# Substitutions in a nanobody against a DUF4811 protein

The target is the DUF4811 domain-containing protein from Oenococcus oeni.

Target sequence: SQTLLIADTHYHWGTELKVISSKKTIYPLVNFPGSNHILVYQNINQGKEQKQIYVYKGSTQSHKSQTTYSNGITVKLLINQSQKNASRIKSVSQYRYTNKADQILFAGIINNHQIKKNTVSFVLPRNWFVISKTN

Starting nanobody, numbered sequentially along the chain: QVQLQESGGGLVQAGGSLRLSCTYSGQSFSRYDMGWFRQAPGKERETVATISPRGDIKQYADAVKGRFTISRDNAKDTVYLEMNSLKPEDTAVYYCASIGLSDFEDLKINWGQGTQVTVSS

The predicted pose of the binder on its target:
């Protein structure tokens, strides 16, 4: 078990990198004049920790906002993109065992060595801006 | 009354550098996002760079990424655009803007008068 733990920890032995992505169209909570749109950004202090949030709508038919928090994820902002609609792409990557035998072999020690990266990319057309809440 | 005054434009040869400045007169500069925009003749105004109130988010158009740097000095109520490796296609009137957003819905934008940047080949 110690040898398997070292091998998994340093080399991700018996695994491959798997990325699972989903893409959703997002809509502005507020608009600029002139057909421009806003992705709302806010810095929030929580004790001594700072976190960032991004606020938008998931549908044109709902007044309810949706929020992406920066805690535990990497957020990327891609502006002036050629696509028609703004989108939010969530990507989760982790090492996964390539066969059933390895999955069983590492099952008893794996809980300390699964690596999971979460990335959210906001892909924003030319007429979208990231603007901070003033108050 | 908020007013924005751009300066630092002019004529420069390709490969050269310019530094634009924009002074903000009004209250609460440090609460607003600031931006630089540009408009070439016959084209629509486009985003060049934006900067959040604390400077923790800076955005650049792909065409200027790596060549332009936006910054702000909240003690002087001033925002800057450092333009390096200038190309003829950077020729435009450059506008400074302040952008305020209250209560997730009350948006107010103030534009400067613009400063001409001309990059000769």
């Amino acid at each position: 078990s110690q040898t398997l733990l070292i091998a998994d920890t340093h080399y991700h032995w018996g695994t491959e990198l798997k990325v699972i992505s989903s893409k959703k169209t997002i809509y502005p909570l507020v608009n600029f004049p002139g057909s421009n749109h806003i992705l709302v950004y806010q810095n929030i202090n929580q004790g001594k920790e700072q976190k960032q949030i991004y606020v938008y709508k998931g549908s044109t038919q709902s007044h309810k906002s949706q929020t992406t928090y920066s805690n535990g994820i990497t957020v990327k902002l891609l502006i002036n993109q050629s696509q028609k609609n703004a989108s939010r792409i969530k990507s989760v990557s982790q090492y996964r065992y390539t066969n059933k035998a390895d999955q069983i072999l590492f099952a008893g020690i794996i809980n300390n060595h699964q690596i999971k990266k979460n990335t959210v990319s906001f892909v924003l057309p030319r007429n979208w801006f990231v603007i901070s809440k003033t108050n | 009354q908020v007013q924005l005054q751009e300066s630092g434009g002019g004529l420069v040869q390709a490969g050269g550098s310019l530094r634009l400045s924009c002074t903000y007169s009004g209250q609460s500069f440090s609460r607003y996002d600031m931006g630089w925009f540009r408009q070439a003749p016959g084209k629509e105004r486009e985003t060049v760079a934006t900067i959040s109130p604390r400077g923790d988010i800076k955005q650049y158009a792909d065409a200027v990424k790596g060549r332009f740097t936006i910054s702000r000095d909240n003690a002087k109520d001033t925002v800057y655009l450092e333009m390096n490796s200038l190309k003829p296609e950077d020729t435009a009137v450059y506008y400074c803007a302040s952008i305020g957003l209250s209560d997730f819905e009350d948006l107010k934008i103030n534009w400067g008068q613009g400063t001409q940047v001309t990059v000769s080949s």

All structures and binding effects described here are computed predictions, not measurements.

## 1. What happens on changing binder Phe104 to Leu and Leu107 to Asn?

Prediction: Binding is essentially unchanged, so the starting design remains the baseline. In CDR3, Phe104 rests against target Leu29, Val40, Val55 and Lys133, whereas Leu104 finds no lasting partner. Asn107 keeps the contact with target Phe32 but loses Ile38. The nanobody shifts and gains hydrogen bonds to target Gln50 and the Asn80 backbone, which may offset the lost packing.

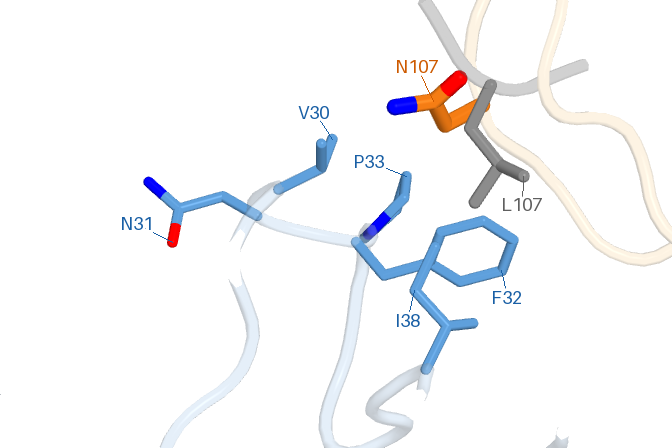
Leu107 to Asn, with the old side chain in gray, the new one in orange, and target residues including Val30, Phe32 and Ile38 in blue. Here and below, any dashes link polar atoms that lie close in one sampled model; only those that persist from model to model count as bonds in the text.

## 2. How does the binder respond to Asp33 to Val and Phe104 to Val?

Prediction: Binding is reduced, and the baseline stays. Asp33, in CDR1, hydrogen-bonds to the side chain and backbone of target Ser132. A valine side chain cannot do that, and at position 104 it offers less nonpolar surface than phenylalanine. Either loss could matter, but the mutant cannot be placed reliably on the target, so its contacts are unknown.

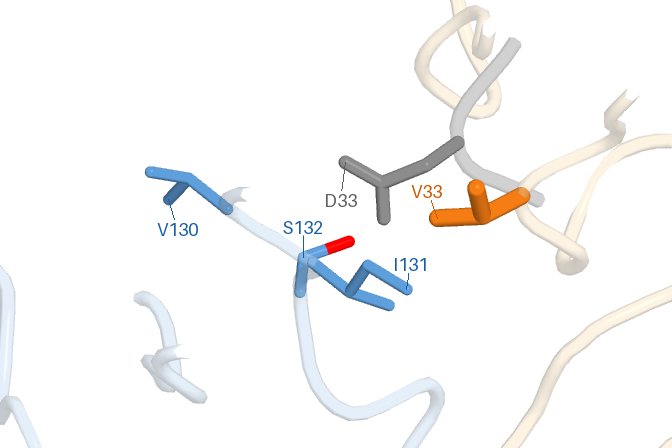
Asp33 to Val, shown with target Val130, Ile131 and Ser132.

## 3. What does Asp56 to Glu do in the binder's CDR2?

Prediction: Binding is improved, and Glu56 joins the baseline. Both acids lie against target Tyr41 and hydrogen-bond to it, while in the mutant binder Arg54 gains a hydrogen bond to target Gln50. Glutamate's extra methylene may let the loop settle more favorably while still reaching the tyrosine.

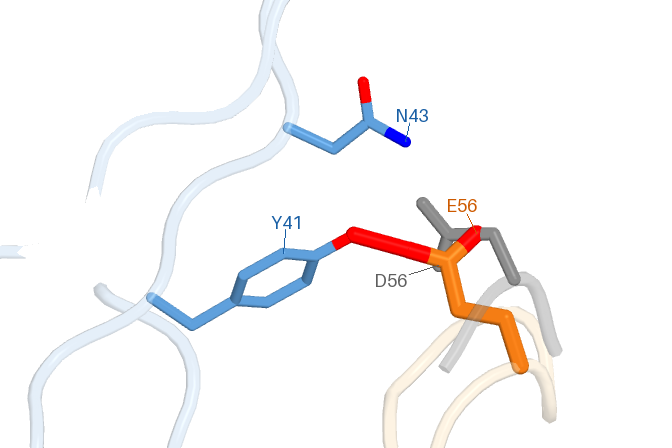
Asp56 to Glu, shown with target Tyr41 and Asn43.

## 4. What follows from binder Ile57 to Phe and Ile109 to Val?

Prediction: The pair reduces binding, and neither substitution is kept. Ile57, in CDR2, touches target Tyr41, Leu77 and Val130, and the bulkier phenylalanine loses Tyr41. In CDR3, the shorter Val109 gives up steady contact with target Phe32 and Pro33. The bond from binder Arg54 to target Gln50 also disappears. Poorer fit at either position could be responsible.

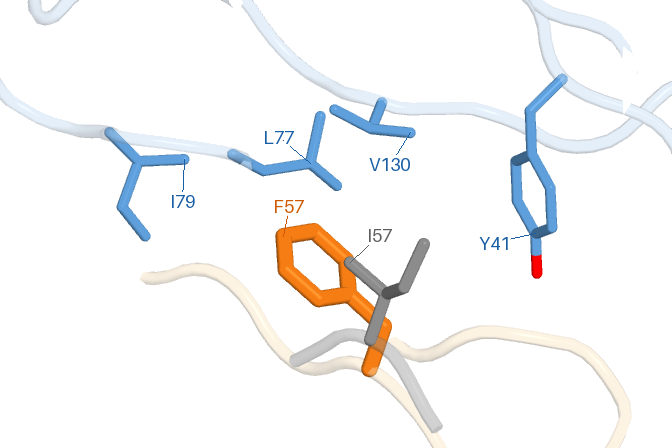
Ile57 to Phe, shown with target Tyr41, Leu77, Ile79 and Val130.

## 5. How do Ile57 to Pro and Gln59 to His affect the binder?

Prediction: Binding is about the same, and the baseline stands. Pro57 makes no steady target contact. His59, also in CDR2, stays against target Ile79 and Phe129 but lacks glutamine's hydrogen bonds to the backbone of Trp128 and Val130. Binder Lys58 now bonds to target Tyr41 and the Val130 backbone, so a neighbor may be compensating.

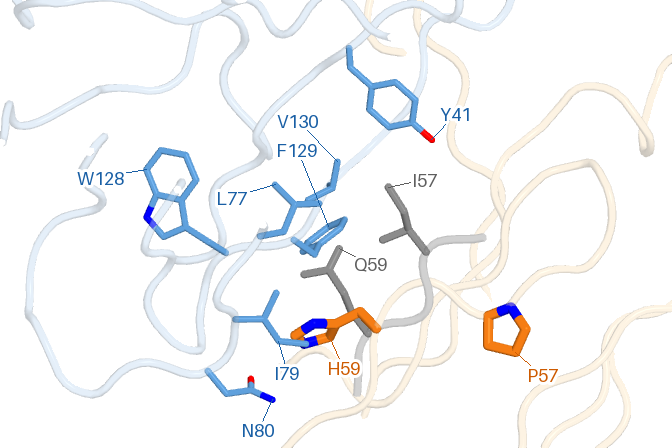
Ile57 to Pro and Gln59 to His, shown with target Tyr41, Ile79, Trp128, Phe129 and Val130.

## 6. What comes of Leu101 to Val and Ser102 to Pro in the binder's CDR3?

Prediction: This mutant improves binding and becomes the baseline. Val101 gives up leucine's contacts with target Val30 and Ile131, but keeps Val40 and its backbone's hydrogen bonds to target Thr134. Where Ser102 only grazes Thr134, the Pro102 backbone bonds to target Lys133. Elsewhere, binder Thr47 bonds to target Asn36, and binder Thr50 and Phe104 reach target Ile131 and Gln42, respectively. Valine and proline both restrict backbone motion and may steady the loop, though this comparison cannot separate their effects.

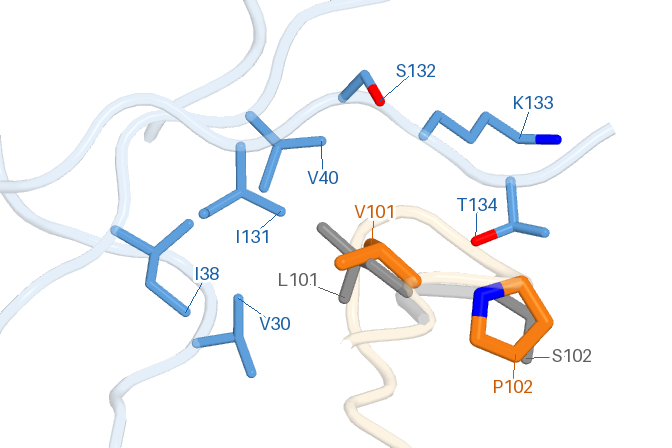
Leu101 to Val and Ser102 to Pro, shown with target Val30, Val40, Ile131, Lys133 and Thr134.

## 7. What is the effect of binder Pro53 to Ser and Val101 to Asp?

Prediction: Binding is greatly reduced, so the baseline is retained. Asp101 touches target Lys133 but loses both Val40 and the backbone bonding to Thr134. In CDR2, Ser53 only brushes target Ser132, where proline sits snugly. Binder Phe104 also loses target Val40 and Gln42. A charge beside nonpolar Val40 is probably costly, although Ser53 may share the blame.

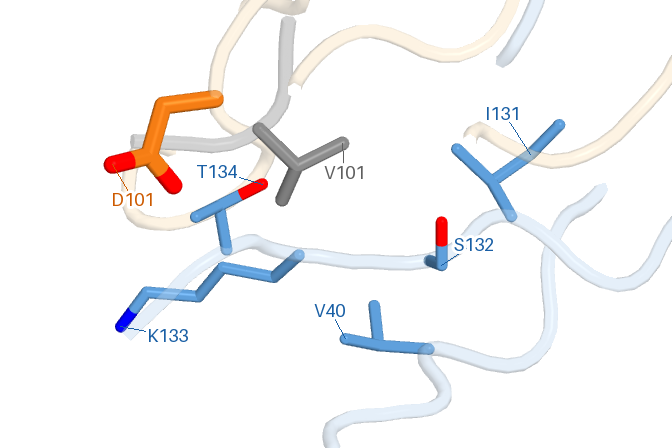
Val101 to Asp, shown with target Val40, Lys133 and Thr134.

## 8. How does the binder fare with Asp33 to Leu and Thr50 to Glu?

Prediction: Binding is reduced, and both substitutions are dropped. Leu33 trades the hydrogen bonds to target Ser132 for nonpolar contact with Phe32 and Phe129, while keeping Ile131. In CDR2, Glu50 loses target Ile131 and bonds to Asn36, bringing a charge near those same aromatic rings. The nanobody also shifts. Lost bonding to Ser132, an awkwardly placed acid, or both could explain the result.

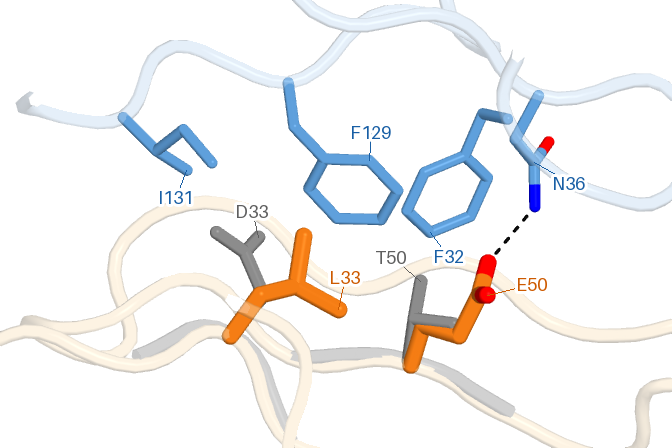
Asp33 to Leu and Thr50 to Glu, with the old binder laid onto the new pose beside target Phe32, Asn36, Phe129 and Ile131.

## 9. What does binder Val101 to Leu do on its own?

Prediction: Restoring leucine reduces binding, so Val101 stays. Leucine keeps the bonds to target Thr134 and spreads beyond Val40 to Val30, Ile131, Ser132 and Lys133. Yet binder Thr47, Thr50 and Phe104 lose the contacts they gained in mutant 6. With Pro102 present, the smaller valine seems to let the rest of the interface seat better. More contact at one residue need not help the whole.

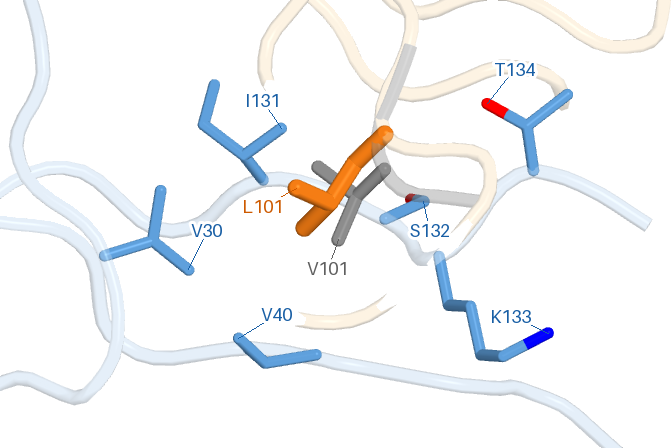
Val101 to Leu, shown with target Val30, Val40 and Ile131 through Thr134.

## 10. What happens with binder Arg31 to Tyr and Ile99 to Phe?

Prediction: The mutant shows reduced binding and is set aside. Position 31, in CDR1, only skims the target with either side chain. In CDR3, Phe99 meets target Phe32 and Ile131, as isoleucine does. Binder Val101 gains a backbone bond with target Ser132, but binder Thr47 loses its bond to target Asn36, and binder Thr50 and Gln59 lose packing against target Ile131 and Val130, respectively. The larger ring may be displacing its neighbors.

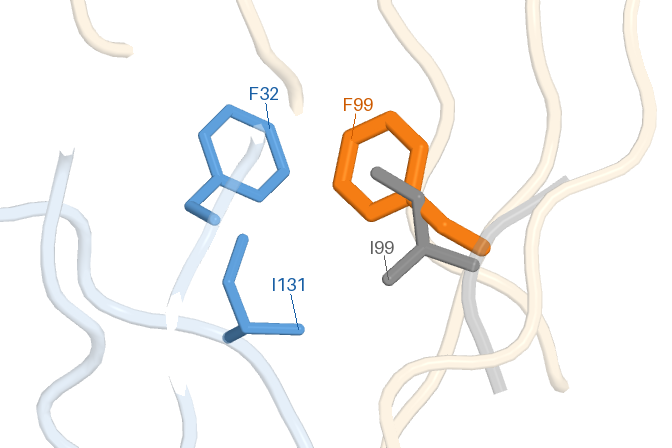
Ile99 to Phe, shown with target Phe32 and Ile131.

## 11. What about binder Ile99 to Phe alone?

Prediction: Binding is again reduced, and the baseline keeps Ile99. The ring still meets target Phe32 and Ile131, and the same losses recur at binder Thr47, Thr50 and Gln59, despite gains at Arg54 and Ile57. This substitution is therefore unfavorable even without Tyr31, suggesting that the space suits a branched aliphatic side chain better than a ring.

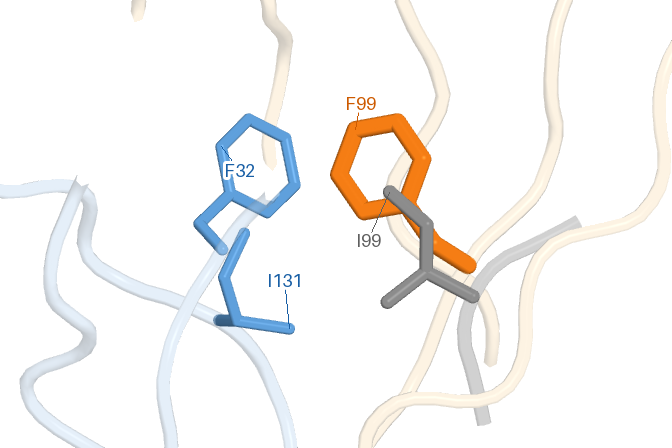
Ile99 to Phe as a single substitution, shown with target Phe32 and Ile131.

## 12. How do Asp33 to Trp and Ile109 to Leu change the binder?

Prediction: Together they improve binding, and both enter the baseline. Trp33 loses aspartate's bond to the target Ser132 backbone but still hydrogen-bonds to that residue, and its packing extends from Ile131 to Tyr41 and Ser132. Leu109 keeps target Pro33 and releases Phe32. Binder Val101 gains target Lys133, while binder Ile57 leaves target Tyr41. Tryptophan's combination of a broad ring and a hydrogen-bond donor plausibly helps, but its share cannot be separated from that of Leu109.

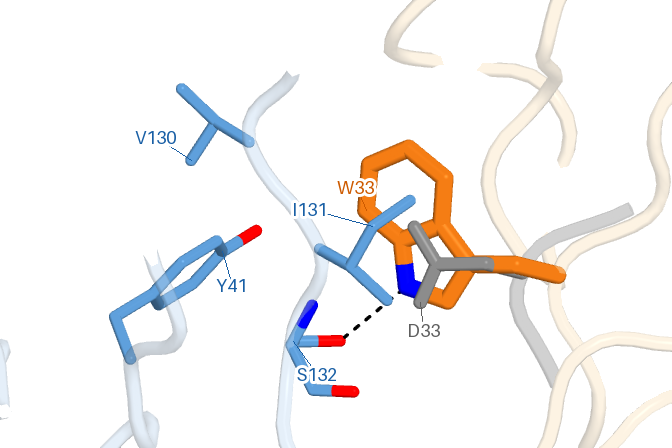
Asp33 to Trp, shown with target Tyr41, Val130, Ile131 and Ser132.

## 13. What results from binder Trp33 to Tyr and Phe104 to Met?

Prediction: Binding is reduced, leaving the baseline in place. Tyr33 lies against target Ile131 and Ser132 and bonds to the Ser132 backbone, but misses Tyr41. Met104 keeps all of phenylalanine's target partners, including Val40, Val55 and Lys133, so the contacts reveal no penalty there. Binder Trp111 loses target Pro33. The smaller ring at position 33 is a possible cause, though not an isolated one.

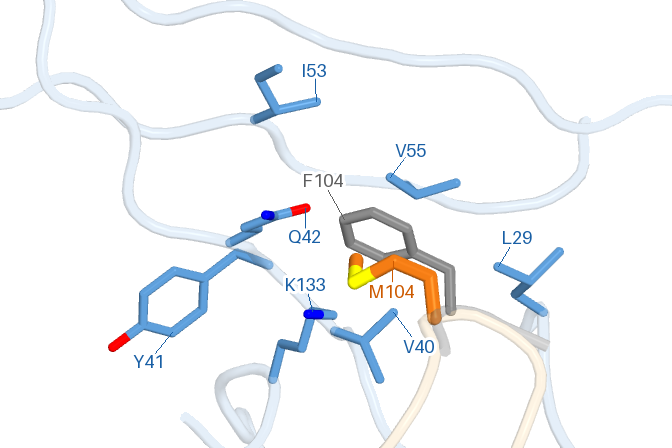
Phe104 to Met, shown with target Val40, Tyr41, Gln42, Val55 and Lys133.

## 14. What do Pro102 to Val and Leu107 to Asp do to the binder?

Prediction: They sharply reduce binding and are not carried forward. Position 102 has only glancing target contact before and after. Leu107 lies against target Val30 and Phe32, while Asp107 keeps only Val30, and binder Glu105 loses target Leu29. Since neutral Asn107 is tolerated in mutant 1, the cost may come from a charge on this nonpolar patch, from losing proline's rigidity, or from both.

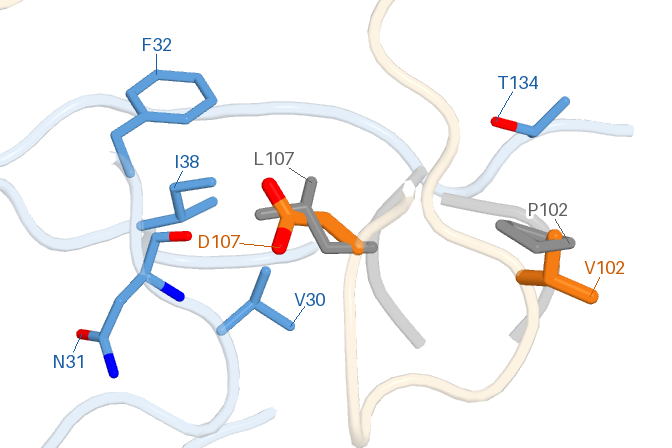
Pro102 to Val and Leu107 to Asp, shown with target Val30, Phe32, Ile38 and Thr134.

## 15. How does the binder respond to Trp33 to Ile and Phe104 to His?

Prediction: Binding is greatly reduced, and the baseline holds. No dependable binding arrangement emerges, so contacts cannot explain the result. Chemically, isoleucine lacks tryptophan's ring and its donor for target Ser132, while histidine is more polar than the phenylalanine that covers target Val40 and Val55.

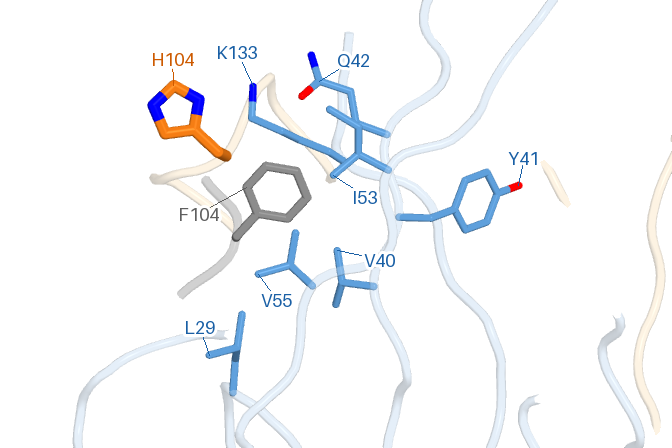
Phe104 to His, with the mutant laid onto the baseline's pose beside target Val40, Tyr41, Gln42, Val55 and Lys133.

## What this target wants from a binder

The best design is mutant 12, whose predicted binding is greatly improved over the start and whose interface is modelled with confidence. It carries Asp33 to Trp, Asp56 to Glu, Leu101 to Val, Ser102 to Pro and Ile109 to Leu.

Final nanobody: QVQLQESGGGLVQAGGSLRLSCTYSGQSFSRYWMGWFRQAPGKERETVATISPRGEIKQYADAVKGRFTISRDNAKDTVYLEMNSLKPEDTAVYYCASIGVPDFEDLKLNWGQGTQVTVSS

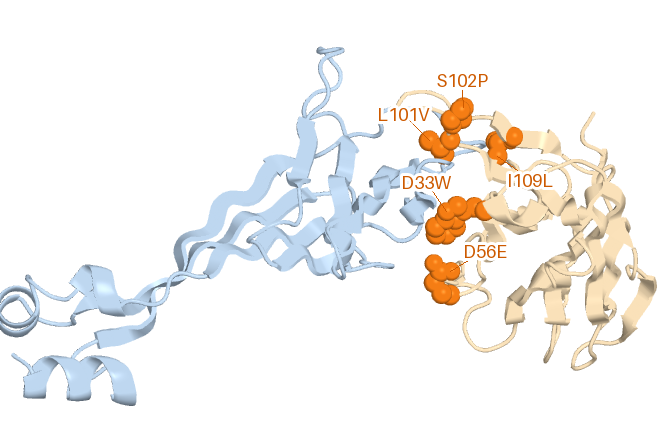
The whole final complex, with the target in pale blue, the binder in pale orange and side chains that differ from the start as orange spheres.

The predictions favor a CDR3 that covers the target's nonpolar surface with well-sized hydrophobic side chains: Ile99 on target Phe32 and Ile131, Phe104 on target Val40 and Val55, Leu107 on target Val30 and Phe32, and Leu109 on target Pro33. Next to Pro102, they prefer a compact Val101 whose backbone bonds to target Thr134.

Outside CDR3, they favor a large, hydrogen-bonding Trp33 against target Tyr41, Ile131 and Ser132, at least alongside Leu109. Binder Gln59 bonds to the target Val130 backbone, and framework Glu44 and Thr47 add polar links to target Ser35 and Asn36. Glutamate is preferred to aspartate at binder position 56, although it is not among the final design's steady contacts.

The clearest things to avoid are extra bulk as binder Phe99 or, with Pro102 present, Leu101. Evidence from paired substitutions is less certain, but the predictions also disfavor aliphatic side chains at binder position 33 and acids at positions 50, 101 and 107, where they face nonpolar target residues.